# Reading a nanobody interface with phosphohistidine phosphatase

The starting design was a 118-residue nanobody (VHH) modelled against a largely helical surface of a phosphohistidine phosphatase from Actinomycetota. All structures and binding effects described here came from computational prediction, not from experiment.

Target sequence: MPTLILARHAKAEAPAPGLNDSDRALELIGRKASTRLGQVIAEAGLSPDLALVSPSVRTQQTWKLMSAALPDCDTRFEEELYETHVAGLLEVLNGAGDAETVVVVGHEPTSSAAAAHLAGPGSDKTALQRVAHGLPTGTAAVLEFDCPWSEITSRCGRLTAVLSGRDVEE

Starting design: QGQLVESGGGLVQPGGSLRLSCADAGDIDDMNIMAWYRQAPGKERELVARIFFFGYPKYADFVKGRFTISRDNAKSTLYLQMNSLKPEDTAMYYCARYDTLGGSREYWGQGTRVTVSA

Co-folded model of the target and the binder:
């Protein structure tokens, strides 16, 4: 019933002296990958009704561009997602209420770690291997659950796919 | 930069309210950040509030719920509703826009003066 899309922001400008990390913006190729990731999610038949977005510039830009190909949905900015661990991400997910399909737009290493942590019996072997290597920018893990968001815990989901907006390896 | 024009400043008594506006006549990156800064005489410019293109606001600690930043993207206008004004709020208030495409660029208005005095 609940479906989770764990997306890593697309390619952003490199860190630089004097540039606050949270203000790093997407590069042009990252903008293109974000738009395509939204299209790939739509083509997979997924329609988020809640977006939980880290408040950094790069994660907000990623979601705005992804959302162009998707139905309107509630968007919530969650400070905890900027610098969090798997447990913190789960706390945010536990509060998702009655949402059917949630997209989280966040960061590594937490996105792939959460996907691996939640993946249980029936998970796709290829998707598991991809997540174990970490999620590239502009890439999302898809999980399905048989329980409500308030009960999401370790190994209770099925990792079904890894979707990417990237065209060619950089 | 003549693309950002602030208005709405003036003289007000303590406890009063003002609404600042910033008209942005220049090209606007649809994923920009806009902000209000202030500078009191003899002090460094400090952030008051900033707002993302989704309307996600962030405030400096000294605001303590007294000010509200908002933007109307259709009108290319940024607002700052200032309530419960204190003498410490006396400053020149500046509108800023941070474009995020084609390299980071800061654009500043000329400012509007707010004076809070009996």
């Amino acid at each position: 019933m609940p479906t989770l899309i764990l997306a890593r922001h697309a390619k952003a400008e490199a860190p630089a002296p004097g540039l606050n990390d949270s203000d790093r913006a997407l590069e042009l190729i990252g903008r293109k990958a974000s738009t395509r990731l939204g299209q790939v999610i739509a083509e997979a038949g997924l329609s988020p009704d809640l977006a939980l977005v880290s408040p950094s510039v790069r994660t907000q830009q990623t979601w705005k561009l992804m959302s162009a190909a998707l139905p309107d949905c509630d968007t919530r900015f969650e400070e905890e997602l900027y610098e969090t661990h798997v447990a913190g991400l789960l706390e945010v997910l536990n509060g998702a209420g009655d949402a059917e399909t949630v997209v989280v737009v966040g960061h590594e290493p937490t996105s792939s770690a959460a996907a691996a942590h939640l993946a249980g019996p029936g998970s796709d072997k290829t998707a598991l291997q991809r997540v174990a290597h970490g999620l590239p920018t502009g890439t999302a893990a898809v999980l399905e659950f048989d329980c409500p968001w308030s009960e999401i815990t370790s190994r209770c989901g099925r990792l079904t796919a890894v979707l990417s907006g990237r065209d060619v390896e950089e | 930069q003549g693309q950002l024009v602030e208005s709405g400043g003036g003289l007000v008594q303590p406890g009063g309210s003002l609404r600042l506006s910033c008209a942005d006549a220049g090209d606007i990156d649809d994923m920009n950040i806009m902000a209000w800064y202030r500078q009191a005489p003899g002090k460094e410019r400090e952030l008051v509030a900033r707002i993302f293109f989704f309307g996600y606001p962030k405030y400096a600690d000294f605001v303590k719920g007294r000010f509200t930043i908002s933007r109307d993207n259709a009108k290319s206008t940024l607002y700052l509703q200032m309530n419960s004004l204190k003498p410490e709020d006396t400053a020149m208030y500046y509108c800023a826009r941070y474009d995020t495409l084609g390299g980071s660029r800061e654009y500043w208005g000329q400012g509007t003066r707010v004076t809070v005095s009996a």

Numbering runs sequentially along each chain, without an antibody scheme. In the binder's CDR1 loop, D29 formed a salt bridge with target R31, and M31 nestled among target R31, Q61, K64 and L65. CDR2 laid F52, F53, F54 and Y56 across the target's V57–K64 helical stretch and nearby P55 and F77, while R50 and K58 paired with target D23 and E79, respectively. In CDR3, T100 and L101 both met target R31.

Each design was compared with the working design, meaning the best one up to that point.

## D29→F

In the D29→F variant, predicted binding was far weaker than in the starting design. Phenylalanine could not replace the aspartate's salt bridge to target R31, and no reliable binding pose emerged. The charge pair probably helped anchor CDR1.

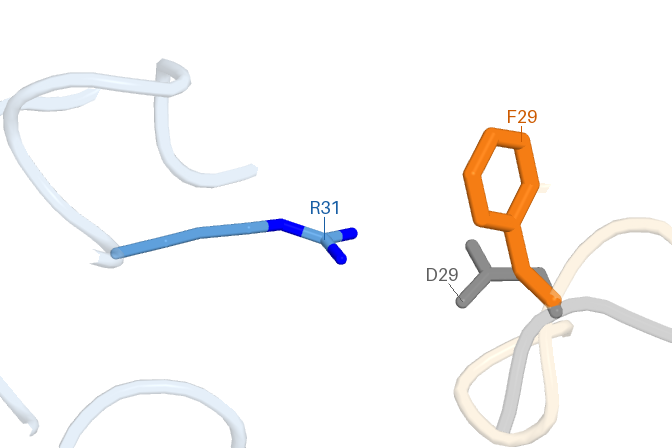
D29→F beside target R31, with the variant laid onto the earlier pose (old side chain gray, new one orange, target residues blue). Throughout, dashed lines are the polar contacts of just the one model drawn; a bond that most other predictions lack is treated as absent in the text.

## S104→R

Relative to the starting design, S104→R made the nanobody a better predicted binder. Serine had made no lasting contact from this CDR3 position, whereas arginine rested against target D23 and hydrogen-bonded to its backbone. The longer reach likely explained the gain, and this became the working design.

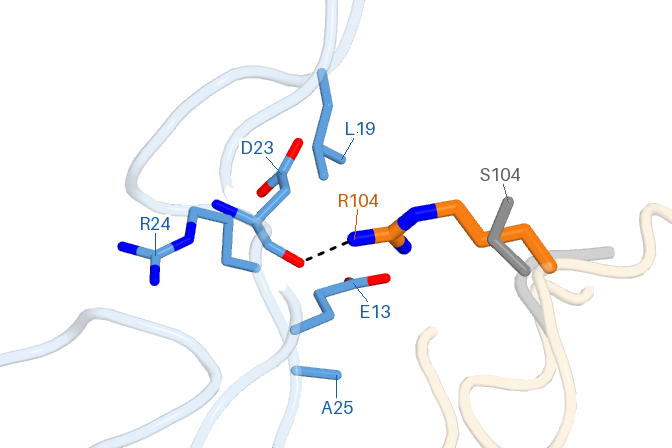
S104→R with target E13, L19, D23, R24 and A25.

## M31→Y

Under M31→Y, computed affinity fell sharply. Methionine had fitted among target R31, Q61, K64 and L65, its backbone hydrogen-bonded to Q61. With tyrosine, the binder could not be placed with confidence, perhaps because a rigid ring could not follow the contours that a flexible chain had.

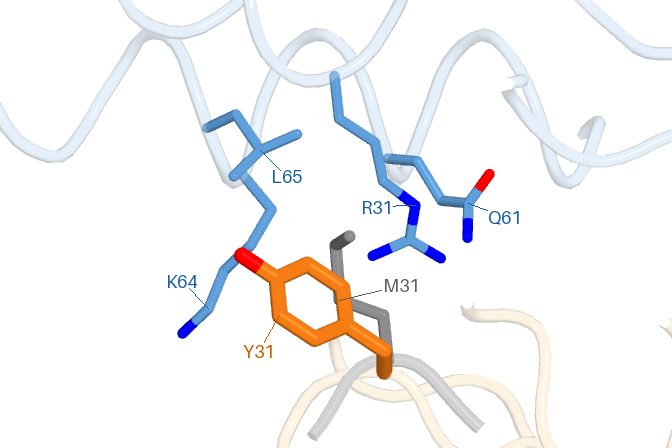
M31→Y with target R31, Q61, K64 and L65.

## F54→D

Modelled binding after F54→D was much worse than that of the working design. The CDR2 phenylalanine had lain against target W63, K64 and F77, and the aspartate variant had no dependable pose. Burying a charge beside aromatic rings is costly, which plausibly accounted for the loss.

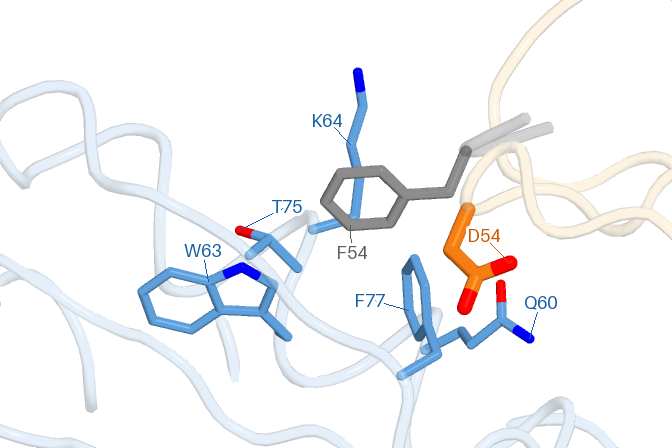
F54→D, superimposed on the earlier pose, with target Q60, W63, K64, T75 and F77.

## I33→L

In the I33→L variant, the predicted association was far weaker than in the working design. This CDR1 isoleucine had only grazed target V57, yet its isomer left the binder's placement uncertain. So light a contact did not explain the result; isoleucine's branching near the backbone may have supported the loop's shape.

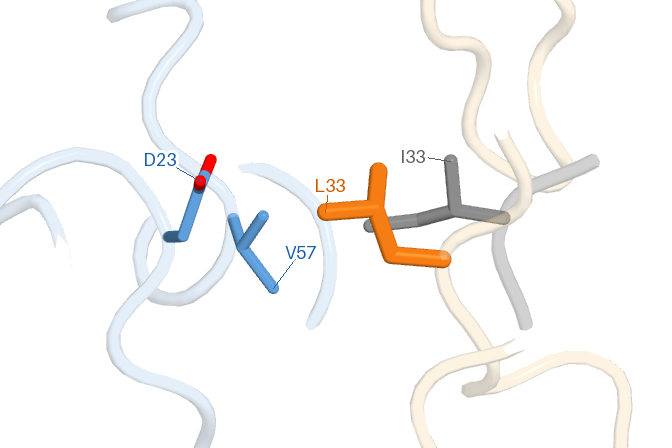
I33→L with target D23 and V57.

## M31→H

Compared with the working design, M31→H gave a much poorer binder in the model. No trustworthy pose replaced methionine's fit against target R31, Q61, K64 and L65. A polar ring was presumably ill suited to the leucine and the hydrocarbon stems of its neighbours.

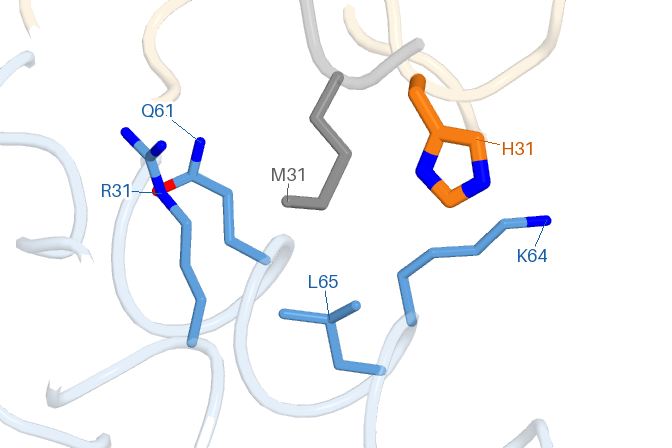
M31→H with target R31, Q61, K64 and L65.

## M31→T

With M31→T, expected affinity dropped steeply, and the binding geometry was again unresolved. Threonine is smaller than methionine, so excess bulk alone could not explain the losses here. The target site around Q61 and L65 seemed to favor length and flexibility as well as nonpolar character.

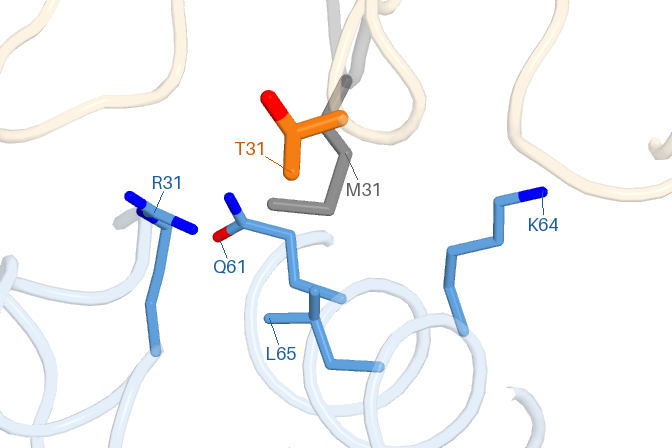
M31→T with target R31, Q61, K64 and L65.

## F54→M

Predicted binding after F54→M was far better than that of the working design. Methionine touched the same target residues as phenylalanine, W63, K64 and F77, so the contacts alone did not explain the gain. A flexible chain may have settled more snugly while staying nonpolar. The mutation was carried forward alongside S104→R.

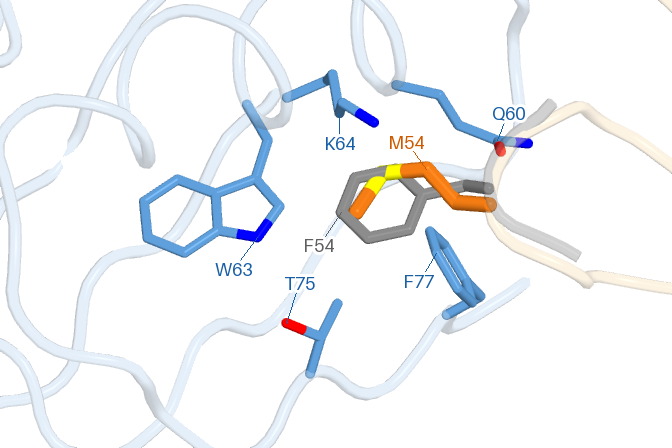
F54→M with target Q60, W63, K64, T75 and F77.

## D30→Q/F52→T

In the D30→Q/F52→T variant, the modelled interaction was stronger than in the working design. Binder position 30 made no persistent contact before or after. At position 52, phenylalanine had leaned on target V57 and Q60; threonine gave up V57 but kept Q60 and hydrogen-bonded to it. Binder M54 now reached Q60 too.

A small hydroxyl-bearing residue plausibly suited the glutamine's amide, but neither mutation was tested alone. Both entered the working design.

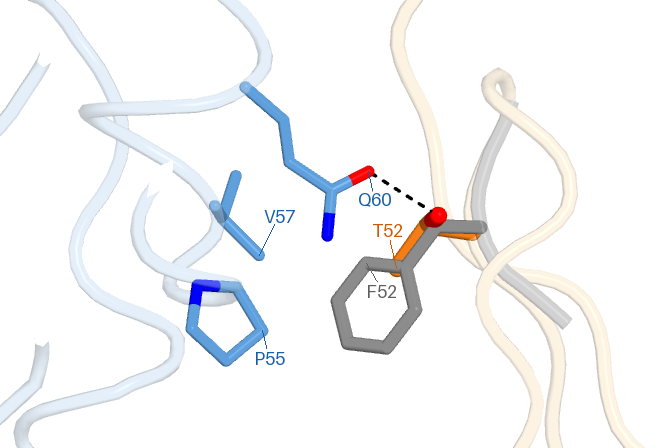
F52→T with target P55, V57 and Q60.

## M54→L

Relative to the working design, M54→L produced a roughly equivalent predicted binder. Leucine retained contact with target Q60, K64 and F77 but lost W63. A nonpolar, nonaromatic chain apparently mattered more than touching that tryptophan. Methionine stayed in the working design.

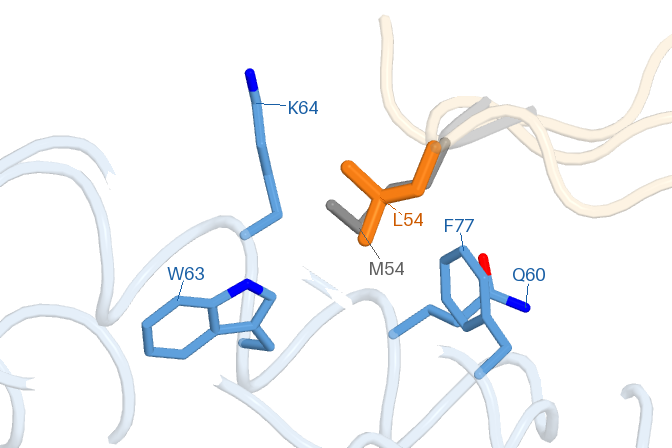
M54→L with target Q60, W63, K64 and F77.

## Y56→A

Under Y56→A, computed affinity moved far downward. The CDR2 tyrosine had covered target P55, F77 and E79 and hydrogen-bonded to E79. Alanine kept only F77, suggesting that the ring's breadth, its hydroxyl or both were important.

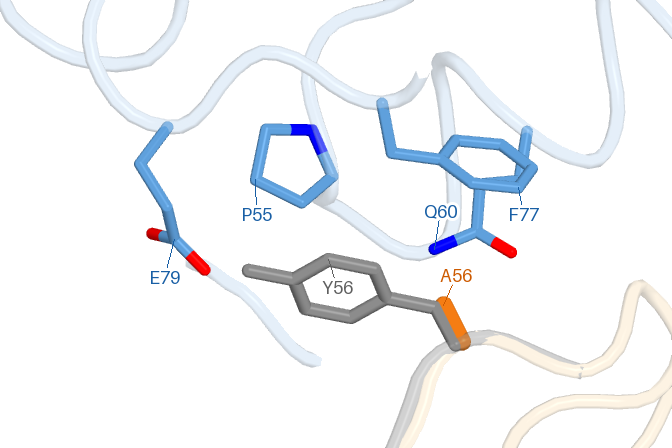
Y56→A with target P55, Q60, F77 and E79.

## I33→N

Binding after I33→N was predicted to be much worse than that of the working design. By this stage isoleucine sat against target V57, whereas asparagine merely brushed V57 and D23. Lost nonpolar contact may have contributed, although the earlier leucine result suggested that shape also mattered.

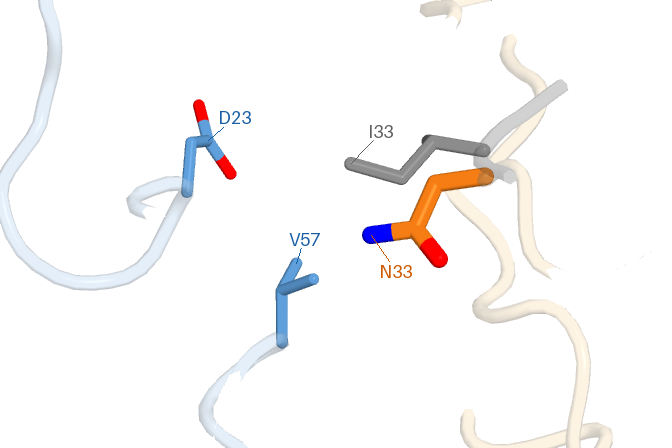
I33→N with target D23 and V57.

## R50→K/Y56→R

In the R50→K/Y56→R variant, the expected hold on the target was weaker than in the working design. Lysine preserved the salt bridge to target D23. Arginine at position 56 formed one with target E79 and kept F77, but exchanged P55 for Q60. Binder K58 also gained a hydrogen bond to target S22. Extra polar pairing thus did not ensure improvement, though neither mutation could be singled out.

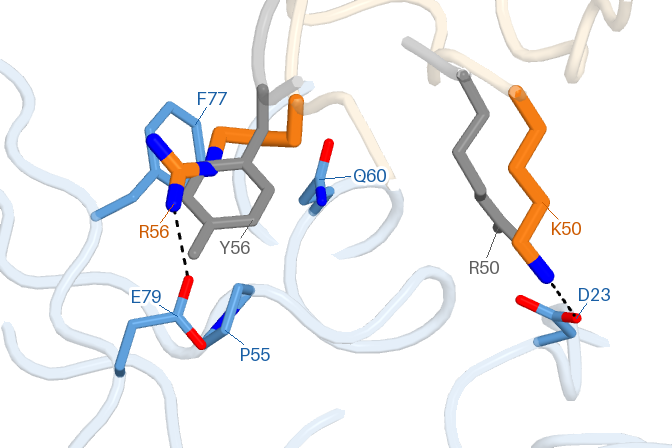
R50→K/Y56→R with target D23, P55, Q60, F77 and E79.

## M31→V/F53→Y

Against the working design, M31→V/F53→Y made a far poorer binder in the prediction. Valine kept methionine's partners, but tyrosine held only target K64, losing phenylalanine's contacts with Q60 and Q61.

Elsewhere, binder T100 let go of target A25 and Q61 and hydrogen-bonded to the L26 backbone. Binder Y56 gained target Q60, and binder K58 hydrogen-bonded to target S22. The interface appeared to have shifted, and either mutation could have been responsible.

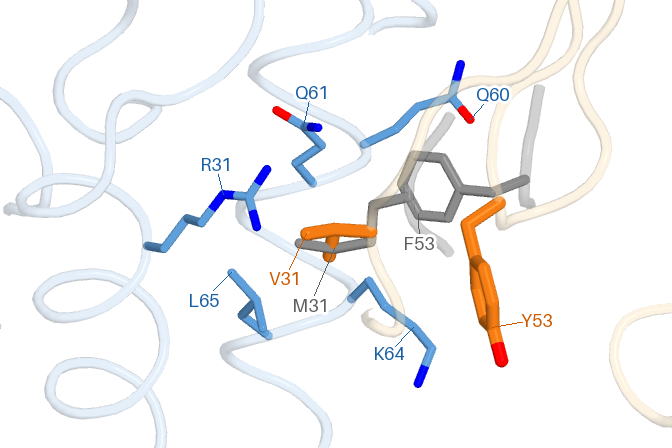
M31→V/F53→Y with target R31, Q60, Q61, K64 and L65.

## T100→R

With T100→R, modelled affinity declined. The CDR3 arginine stayed against target A25 and gained a salt bridge to E13, but lost threonine's hydrogen bonds to target R31 and Q61. Those links were probably worth more than the new charge pair.

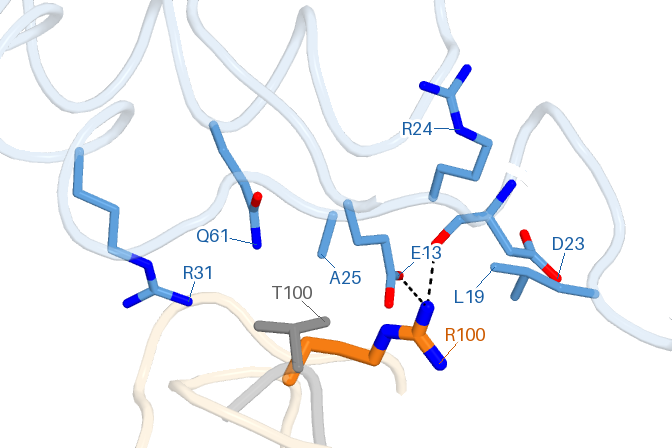
T100→R with target residues including E13, A25, R31 and Q61.

## Y56→T

Computed binding after Y56→T was far worse than that of the working design. Threonine hydrogen-bonded to target Q60, and binder I33 picked up target D23, but tyrosine's contacts with P55, F77 and E79 disappeared. Like alanine, threonine seemed too short to span that patch.

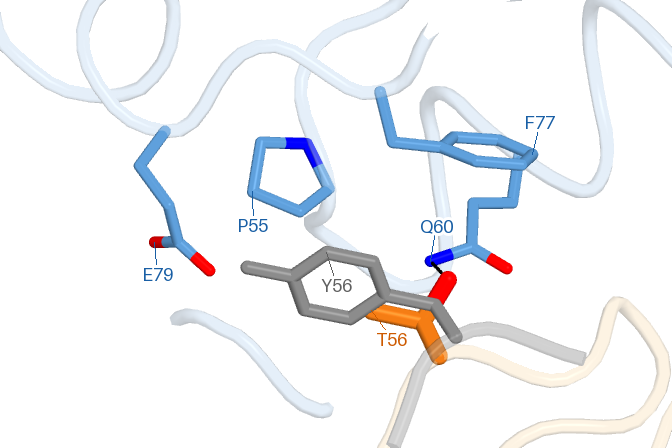
Y56→T with target P55, Q60, F77 and E79.

## The final design: D30→Q/F52→T/F54→M/S104→R

The best design overall carried D30→Q/F52→T/F54→M/S104→R. It was predicted to bind far better than the start, with a confidently modelled interface. In that model, binder R105 formed a salt bridge with target E13, while the earlier contacts of binder R104 and K58 were no longer evident.

Final sequence: QGQLVESGGGLVQPGGSLRLSCADAGDIDQMNIMAWYRQAPGKERELVARITFMGYPKYADFVKGRFTISRDNAKSTLYLQMNSLKPEDTAMYYCARYDTLGGRREYWGQGTRVTVSA

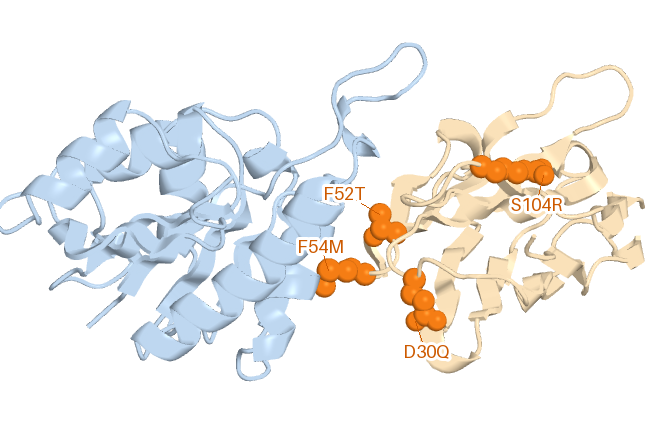
The final complex, with the target pale blue, the binder pale orange and side chains differing from the start as orange spheres.

## What this target wants from a binder

The predictions favored well-fitted nonpolar side chains against the target's helical face: methionine at binder position 31, isoleucine at 33, and methionine or leucine at 54, with F53 retained alongside. Binder Y56 extended this surface to target P55, F77 and E79.

Around that core, they favored binder D29 opposite target R31, a positive residue at 50 opposite target D23, and T100 hydrogen-bonding to target R31 and Q61. Arginine was preferred to serine at binder position 104, and T52 was favored together with Q30.

They disfavored rings or threonine at binder position 31, aspartate at 54, short side chains at 56, phenylalanine at 29 and arginine at 100. At position 33, both asparagine and the seemingly conservative leucine carried a large predicted cost.